Designing a nanobody against 3-oxoadipate enol-lactonase 2

The target, bacterial 3-oxoadipate enol-lactonase 2: MPTVLSAGVPIRFVDEGTGPAIVLVHGFASSLTGNWRATGVIAALVGAGRRVVALDCRGHGESGKPHDPAAYAGTAMADDVIAVLDHLAIPEADIMGYSMGGFLTASLLVRHPSRFRSAILAGVGDMVNQGGPDPERGERIAEALLAPSAEAVTDPVARTFRRFAERNGNDLVALAALQRAERFRYDPARLADVRIPVMVLVGREDALAQTADRLAARLPNARLRTVPGDHLTAVNADFIREVLAFLDEVSPVARP

The starting nanobody (VHH): QVQLQESGGGLVQAGGSLRLSCAASGRTSSILETAWFRQTPGKEREFVAAIDNIFREILYADSVKGRLTISRGNAKNTVSLQMNVLKPDDTAVYYCAAVSLEQPGDSRYWGQGTQVTVSS

Predicted starting complex, target first:
């Protein structure tokens, strides 16, 4: 099972198919398997002639799961993506991030603009420069993850995150450490310097992404697309169709 | 900016069934969770069940597990509570409530309630 060591943390990934590379970054409490394989995204991209690289973010899936918040601080999680690309000798790729992966993707675009030729910011709204939920909500989620049971959690939003993390078999202590970690925050004006094509892609019923139009407005070369679905169900056939159409336009595959 | 309307209450004999419905209107895309609460006179509202719009997680109070089922209706703005094997202790006003991203903390929009009466 392929891994790369990134700042002392083993990062599991897959590298499938041939053609122009795209790297996929999953959401909080998910995995490359849950977000991208089980939904058919990997298979569709490989079938369309693309090389797909997908990682399990630190704290998730089959990657290392440190319990110290310092391991998730700043740019550490986003830098894992660069470590995987460097290990594979990929100097430039398309990138797609969903939810947490969207926050990480935006961090990469402002810090490593030469490494990406296009981006898809999926399942996110206008506050990507904050690196995650506000610190108070992050702490409520961390407390929920560490609570004796989901039934003991009174905050409805934090409880939903706890139950989803449990259902997916996550290391709850690792995810709490992630929620408590110091975030990489930056002036949102830096998004105006991201000149590559960007698609902001969200479910119409996604309550966590209702400000996606404001996010698209901060990016000079962006478009907004919506599909049916909520935060969980938006990764569907319509989503895949929009991803393929965007990539065909901005990162065409050479015809045989 | 969210309005909630309950329906389906009524009088039923012990052991019987009822199906409650909650229809949401207004800015329904901002709803993060829909829940059912119930209240008997002189007591505080008691949590019954919840379903969320983020990860589709479901939660039940221990007192109702196995007898009550919360689900989404075919319409995306409707949540149902199927109530089976009803007991006189289930007699209460049942309220639909919603949590929205636009409100601080765990503040909720509330419906007007629907009466459920279970006779022995």
């Amino acid at each position: 099972m392929p891994t790369v060591l990134s700042a002392g943390v083993p990062i599991r990934f897959v590298d499938e198919g041939t053609g122009p590379a795209i790297v996929l970054v999953h959401g909080f409490a998910s995995s490359l398997t849950g977000n991208w394989r089980a939904t058919g995204v990997i298979a569709a991209l490989v079938g369309a002639g693309r090389r797909v690289v997908a990682l399990d973010c630190r704290g998730h899936g089959e990657s290392g799961k440190p319990h110290d918040p310092a391991a998730y601080a700043g740019t550490a999680m986003a830098d894992d993506v660069i470590a995987v690309l460097d290990h594979l000798a990929i100097p430039e790729a398309d990138i797609m991030g969903y939810s947490m992966g969207g926050f990480l993707t935006a961090s990469l675009l402002v810090r490593h603009p030469s490494r990406f030729r296009s981006a898809i910011l999926a399942g996110v709204g206008d506050m990507v420069n904050q690196g995650g939920p506000d610190p108070e909500r992050g702490e409520r989620i961390a407390e929920a993850l560490l609570a004796p049971s989901a039934e003991a959690v009174t905050d409805p939003v934090a409880r939903t995150f706890r139950r989803f993390a449990e259902r997916n078999g996550n290391d709850l202590v690792a995810l709490a450490a992630l929620q408590r970690a110091e975030r990489f925050r930056y002036d949102p004006a830096r998004l105006a310097d991201v000149r590559i094509p960007v698609m902001v892609l969200v479910g119409r019923e996604d309550a966590l992404a209702q400000t996606a139009d404001r996010l698209a407005a901060r990016l000079p070369n962006a478009r907004l697309r919506t599909v049916p679905g909520d935060h969980l169900t938006a990764v569907n056939a319509d989503f895949i169709r929009e991803v393929l159409a965007f990539l065909d336009e901005v990162s065409p595959v050479a015809r045989p | 900016q969210v309005q909630l309307q309950e329906s389906g209450g009524g009088l039923v004999q012990a052991g019987g069934s009822l199906r409650l419905s909650c229809a949401a209107s207004g800015r329904t895309s901002s709803i993060l969770e829909t829940a059912w609460f119930r209240q008997t006179p002189g007591k505080e509202r008691e949590f019954v069940a919840a379903i969320d719009n983020i990860f589709r997680e479901i939660l039940y109070a221990d007192s109702v597990k196995g007898r009550l089922t919360i689900s989404r209706g075919n319409a995306k703005n409707t949540v149902s509570l199927q109530m089976n094997v009803l007991k006189p202790d289930d007699t209460a006003v049942y309220y639909c409530a919603a949590v929205s991203l636009e409100q601080p903390g765990d503040s909720r929009y509330w419906g007007q309630g629907t009466q459920v009466t279970v006779s022995s």

The site has a helical part and a loop part. The helical part includes the target's P156, V157, T160, F161 and F164, along with charged R137, E151, R159, R163 and R167. The loops supply A207, L208, Q210 and the stretch from D230 to T233. Numbering runs sequentially along each chain, not by an antibody scheme, and every residue named with a number above 120 belongs to the target.

All structures and binding outcomes here are predicted, and none is measured. Each mutant is made from the best design so far and compared with it.

Mutant 1. What does F to Y at position 55, in CDR2, do? Result: The mutant is about as likely to bind as the starting design, by the model, and is not kept. The binder's F55 lies against the target's T160, F161 and F164, and its backbone hydrogen bonds to R167. Tyrosine preserves all of this and also reaches H231. The shared aromatic ring probably does the work, while the hydroxyl is tolerated without clear benefit.

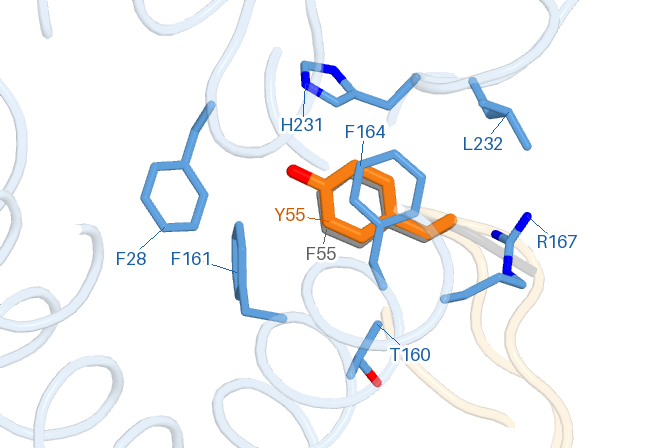
F to Y at position 55 near the target's T160, F161, F164 and H231, with the old side chain gray, the new one orange and target residues blue. These views use one predicted model apiece and draw its polar contacts as dashes; the text goes by what most predictions agree on, which may be fewer bonds.

Mutant 2. What happens with L to T at position 32, in CDR1, and D to K at position 52, in CDR2? Result: The pair is computed to be strongly unfavorable and is dropped. In the starting design, L32 rests on the target's V157 and A207, and D52 on T160. The mutant has no reliable docked structure, so its contacts cannot be read. Threonine offers less nonpolar surface, and lysine brings a positive charge toward an arginine-rich helix. Either could be responsible.

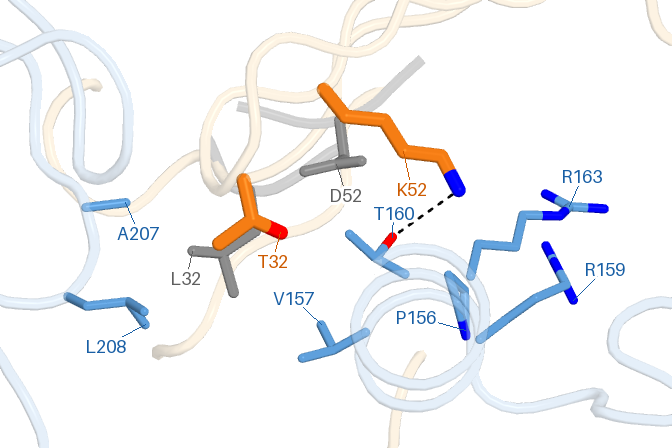
L to T at position 32 and D to K at position 52, with the target's V157, R159, T160, R163 and A207.

Mutant 3. How does the binder respond to S to A at position 29, in CDR1, with Q to R at position 103, in CDR3? Result: The computed effect is neutral, and the starting design stays. The binder's S29 hydrogen bonds to the target's Q210, whereas alanine simply sits against it. Position 103 makes no lasting target contact as either residue. The hydrogen bond therefore appears dispensable.

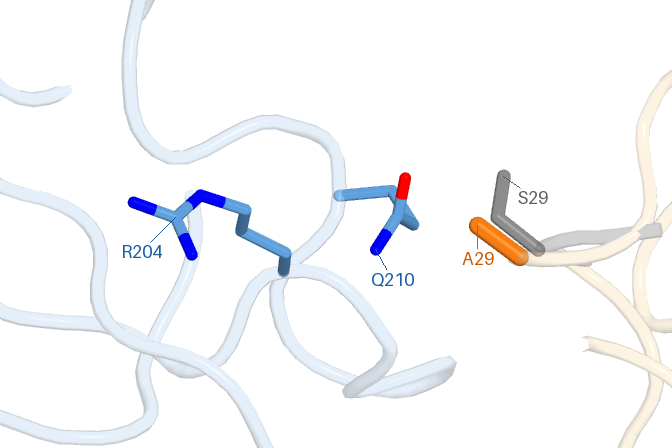
S to A at position 29, with the target's R204 and Q210.

Mutant 4. What follows from E to V at position 57, in CDR2? Result: By the model, this mutant is far less likely to bind, and it is set aside. The binder's E57 forms salt bridges with the target's R163 and R167 while also lying along T160 and F164. With valine, the model cannot settle on a complex. A short, uncharged side chain cannot pair with the arginines, which probably explains the loss. Because the substitution is made alone, it shows that this position matters.

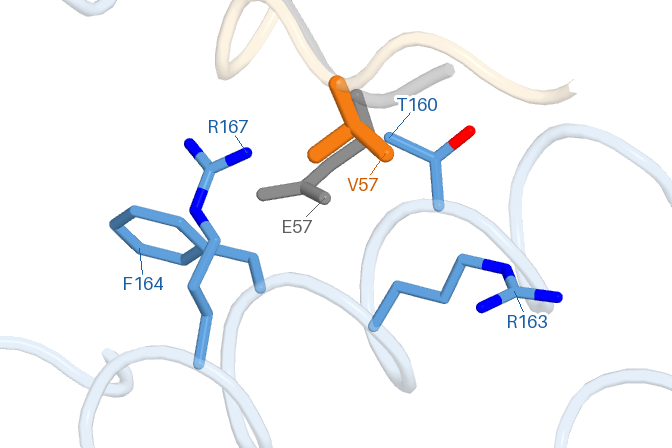
E to V at position 57, with the target's T160, R163, F164 and R167.

Mutant 5. What comes of I to F at position 31, in CDR1, with F to H at position 55? Result: The combination is computed to be unfavorable and is not carried forward. Position 31 only grazes the target's A207, before and after. H55 retains the phenylalanine's contacts and adds a hydrogen bond to T160. The binder's I54 also meets T160, while L32 slips off A207. A smaller, more polar ring may suit the target's F161 and F164 less well, but the contacts give no clear explanation and neither substitution is isolated.

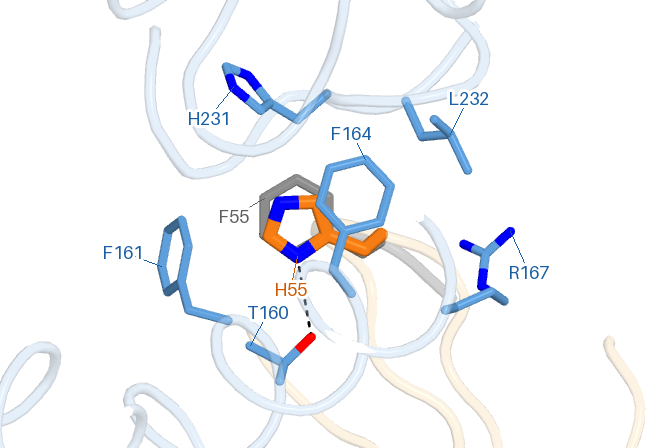
F to H at position 55, with the target's T160, F161, F164 and R167.

Mutant 6. What is the effect of F to A at position 55 with E to D at position 57? Result: Binding is much less likely, by the model, so the starting design remains. A55 still touches the target's F164 but no longer reaches T160 or F161. D57 keeps the salt bridge to R167, yet loses the one to R163 and the packing against T160 and F164. The backbone hydrogen bond from the binder's I58 to R163 also disappears. New contacts elsewhere, including a salt bridge from the binder's D106 to R137, do not compensate. Both side chains may be too short for this helix, though their effects cannot be separated.

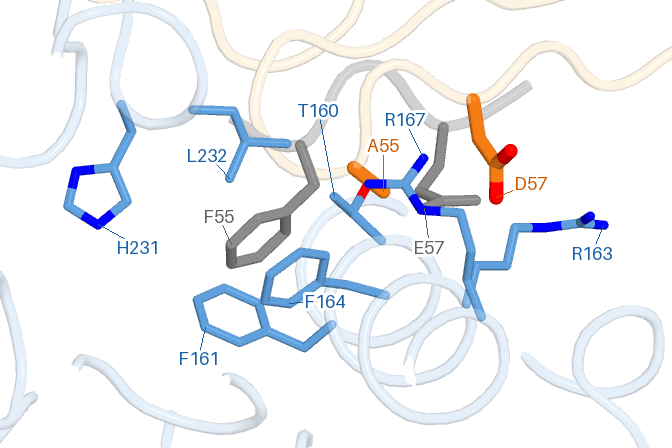
F to A at position 55 and E to D at position 57, with the target's T160, F161, R163, F164 and R167.

Mutant 7. What does S to E at position 30, in CDR1, change? Result: The predicted chance of binding is essentially unchanged, and the substitution is not kept. Serine only brushes the target's A207, and glutamate brushes A207 and Q210. The new charge finds no salt-bridge partner, which suggests that this position lies too near the edge of the interface to matter much.

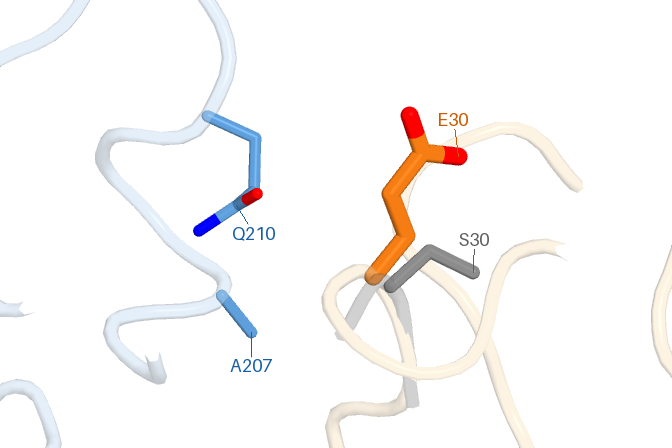
S to E at position 30, with the target's A207 and Q210.

Mutant 8. How does F to V at position 55 fare? Result: This substitution is computed to be highly unfavorable and is discarded. Valine touches the target's T160, F164 and L232, but loses F161 and the backbone hydrogen bond to R167. Elsewhere, the binder's I58 loses its backbone hydrogen bond to R163, and L32 leaves A207. Hydrophobicity alone seems insufficient. Taken with tyrosine, histidine and alanine, the result suggests that position 55 needs a large aromatic ring.

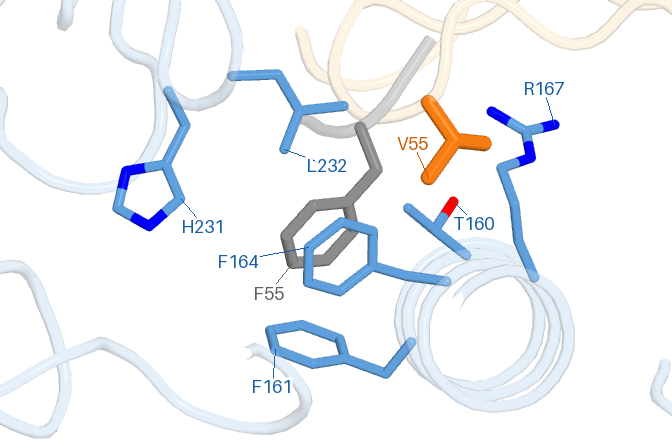
F to V at position 55, with the target's T160, F161, F164, R167 and L232.

Mutant 9. What happens with D to P at position 52 and L to V at position 59, both in CDR2? Result: The model makes this mutant far less likely to bind, and it is dropped. Beforehand, the binder's D52 contacts the target's T160, and L59 lies against E151 and R159. Afterward, no dependable binding arrangement emerges. Proline may distort the CDR2 backbone, and valine may fall short of the leucine's partners, but neither is tested alone.

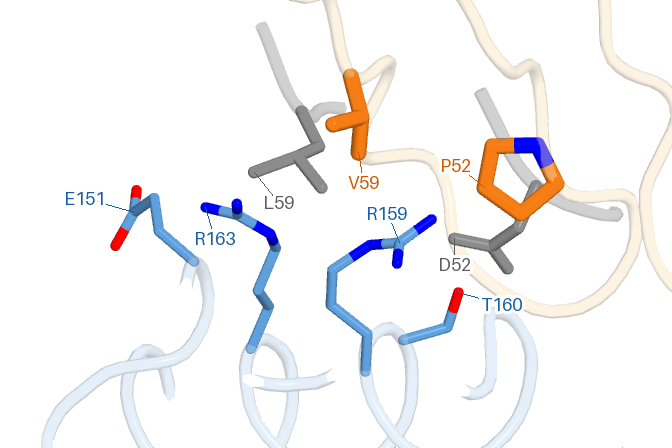
D to P at position 52 and L to V at position 59, with the target's E151, R159, T160 and R163.

Mutant 10. What about A to W at position 50, in CDR2, with L to V at position 59? Result: The computed effect is strongly unfavorable, leaving the starting design in place. The binder's A50 makes only glancing contact with the target's R159, beside the surface covered by L59. The mutant's position on the target is too uncertain to assign contacts. Tryptophan may be too bulky here. V59 is shared with mutant 9, which makes it a suspect without establishing it as the cause.

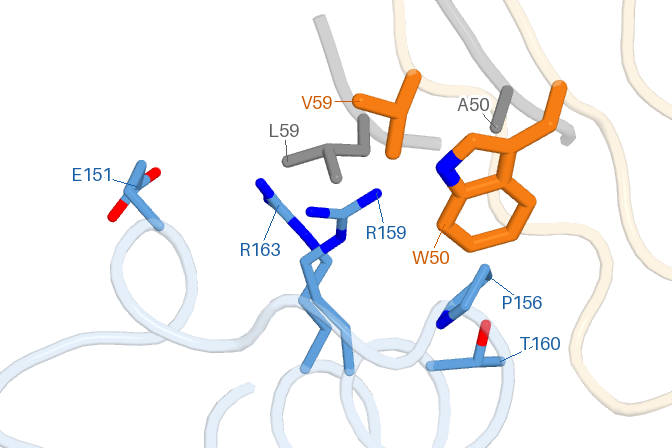
A to W at position 50 and L to V at position 59, with the target's E151, P156, R159, T160 and R163.

Mutant 11. What does S to Y at position 107, in CDR3, do? Result: The mutant is more likely to bind, by the model, and becomes the best design so far. Serine has no stable contact with the target, whereas tyrosine rests on P156 and hydrogen bonds to R159. Aromatic rings pack well against proline, and the hydroxyl can accept a hydrogen bond from arginine, so both features plausibly help. The binder's P104 now meets V157, and E33 leaves P156. The binder's R108 also no longer sits close to R159, which may relieve charge repulsion.

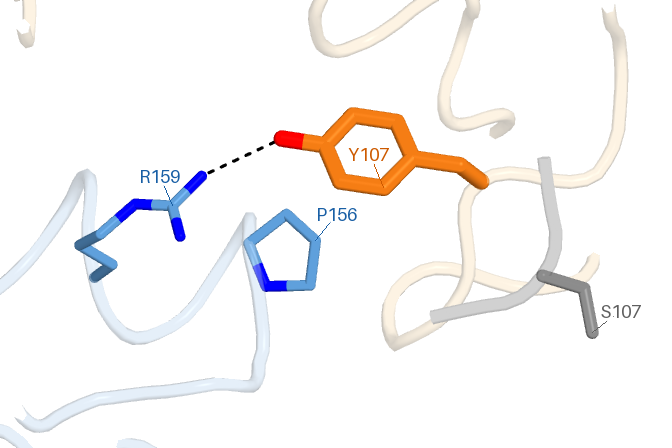
S to Y at position 107, with the old binder laid onto the new pose beside the target's P156 and R159.

Mutant 12. With Y107 in place, what follows from S to L at position 29 and L to R at position 101, in CDR3? Result: The pair is computed to be favorable, and both substitutions are carried forward. L29 trades the serine's hydrogen bond to the target's Q210 for packing against it. L101 only skims A207 and L208, while R101 hydrogen bonds to the backbone of A207. Arginine's long reach and hydrogen-bond donors suit an exposed loop backbone. The gain could come from either substitution or both.

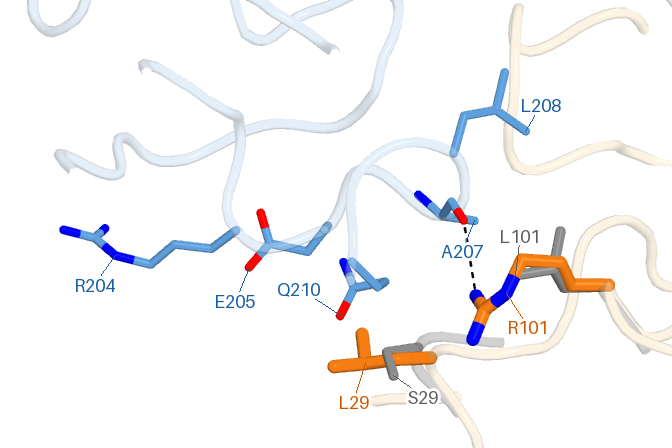
S to L at position 29 and L to R at position 101, with the target's E205, A207, L208 and Q210.

Mutant 13. What is the effect of Y to S at position 107 in this background? Result: The mutant is far less likely to bind, by the model, so Y107 stays. Serine gives up the contacts with the target's P156 and R159. The binder's P104 loses R137 and V157, and E33 loses its hydrogen bond to T160. The binder's D106 gains a salt bridge to R137, but R101 now lies near that same positive charge. The tyrosine appears to hold neighboring contacts in place as well as making its own.

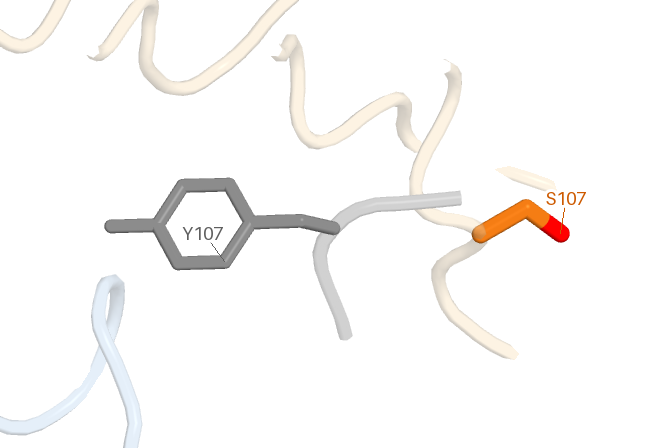
Y to S at position 107, with the old binder laid onto the new pose and no target residue near enough to draw.

Mutant 14. What comes of L to S at position 29 with Y to A at position 107? Result: These substitutions are computed to be very unfavorable, and neither is kept. S29 still lies against the target's Q210, but A107 makes no persistent contact. The binder's E33 loses its hydrogen bond to T160, E57 leaves F164, and P104 leaves R137, while R108 again approaches the like-charged R159. Given mutant 13, losing the tyrosine is probably enough to explain the outcome, so little can be concluded about position 29.

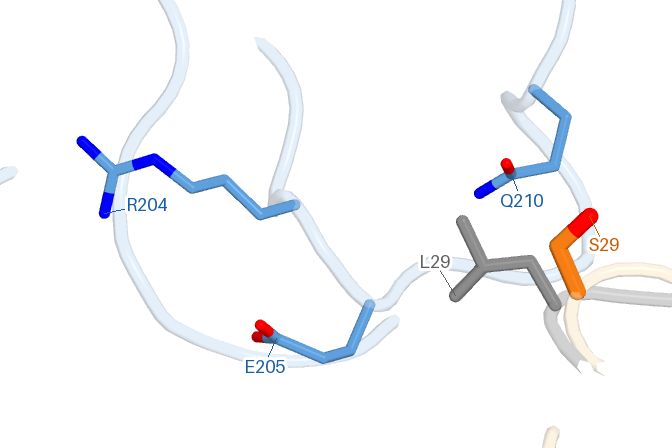
L to S at position 29, with the target's R204, E205 and Q210.

Mutant 15. How do R to W at position 56, in CDR2, and L to Y at position 59 fare? Result: By the model, the mutant is less likely to bind, and it is set aside. The binder's R56 forms a salt bridge with the target's D230 and lies against L232 and T233. Tryptophan hydrogen bonds to D230 and keeps T233, but gives up the charge pairing and L232. Y59 retains the leucine's contact with R159, reaches R163 and hydrogen bonds to T160. Meanwhile, the binder's E33 loses its hydrogen bond to T160, and I58 its backbone bond to R163. The new contacts may displace better ones, though neither substitution can be singled out.

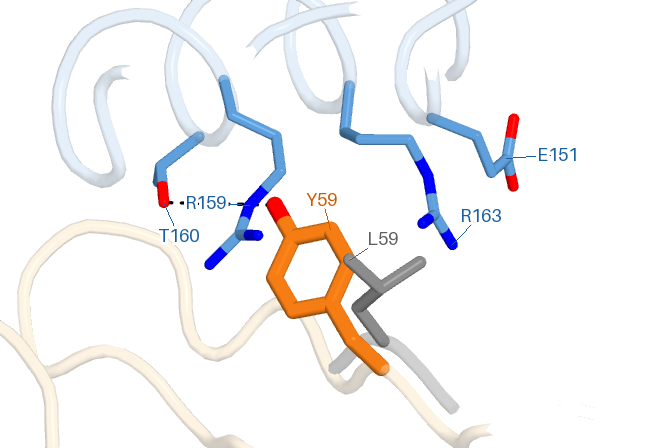
L to Y at position 59, with the target's E151, R159, T160 and R163.

The best design overall is mutant 12, which carries S to L at position 29, L to R at position 101 and S to Y at position 107. It is far more likely to bind than the starting design, by the model, and its interface is predicted with confidence.

Its sequence: QVQLQESGGGLVQAGGSLRLSCAASGRTLSILETAWFRQTPGKEREFVAAIDNIFREILYADSVKGRLTISRGNAKNTVSLQMNVLKPDDTAVYYCAAVSREQPGDYRYWGQGTQVTVSS

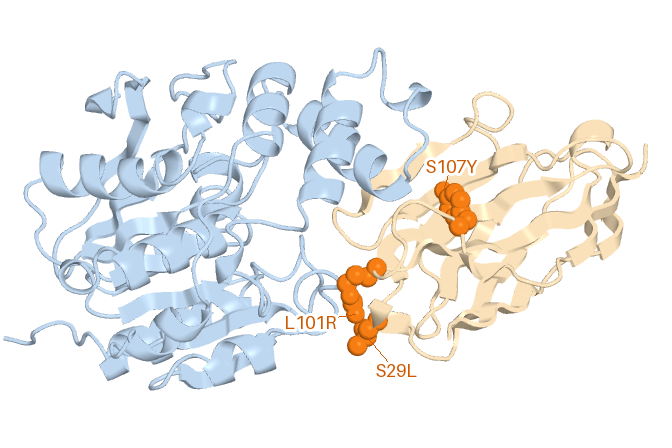
The whole final complex, with the target pale blue, the binder pale orange and the side chains that differ from the start shown as orange spheres.

What does this target want from a binder? The predictions favor a firm hold on the helix running from the target's P156 to R167, and three binder positions have the clearest support. Position 55 needs a large aromatic side chain, phenylalanine or tyrosine, against T160, F161 and F164. Position 57 suits glutamate, which has the charge and length to pair with both R163 and R167. Position 107 suits tyrosine, which covers P156 and hydrogen bonds to R159.

With less certainty, since they change only in pairs, the predictions favor keeping the binder's L32, A50, D52, R56 and L59, and adopting L29 and R101 against the target's loop from A207 to Q210. Binder positions 30 and 103 tolerate the substitutions tried. The predictions argue against small side chains at 55 or 107, a short uncharged one at 57, and added contacts that come at the cost of existing salt bridges or backbone hydrogen bonds.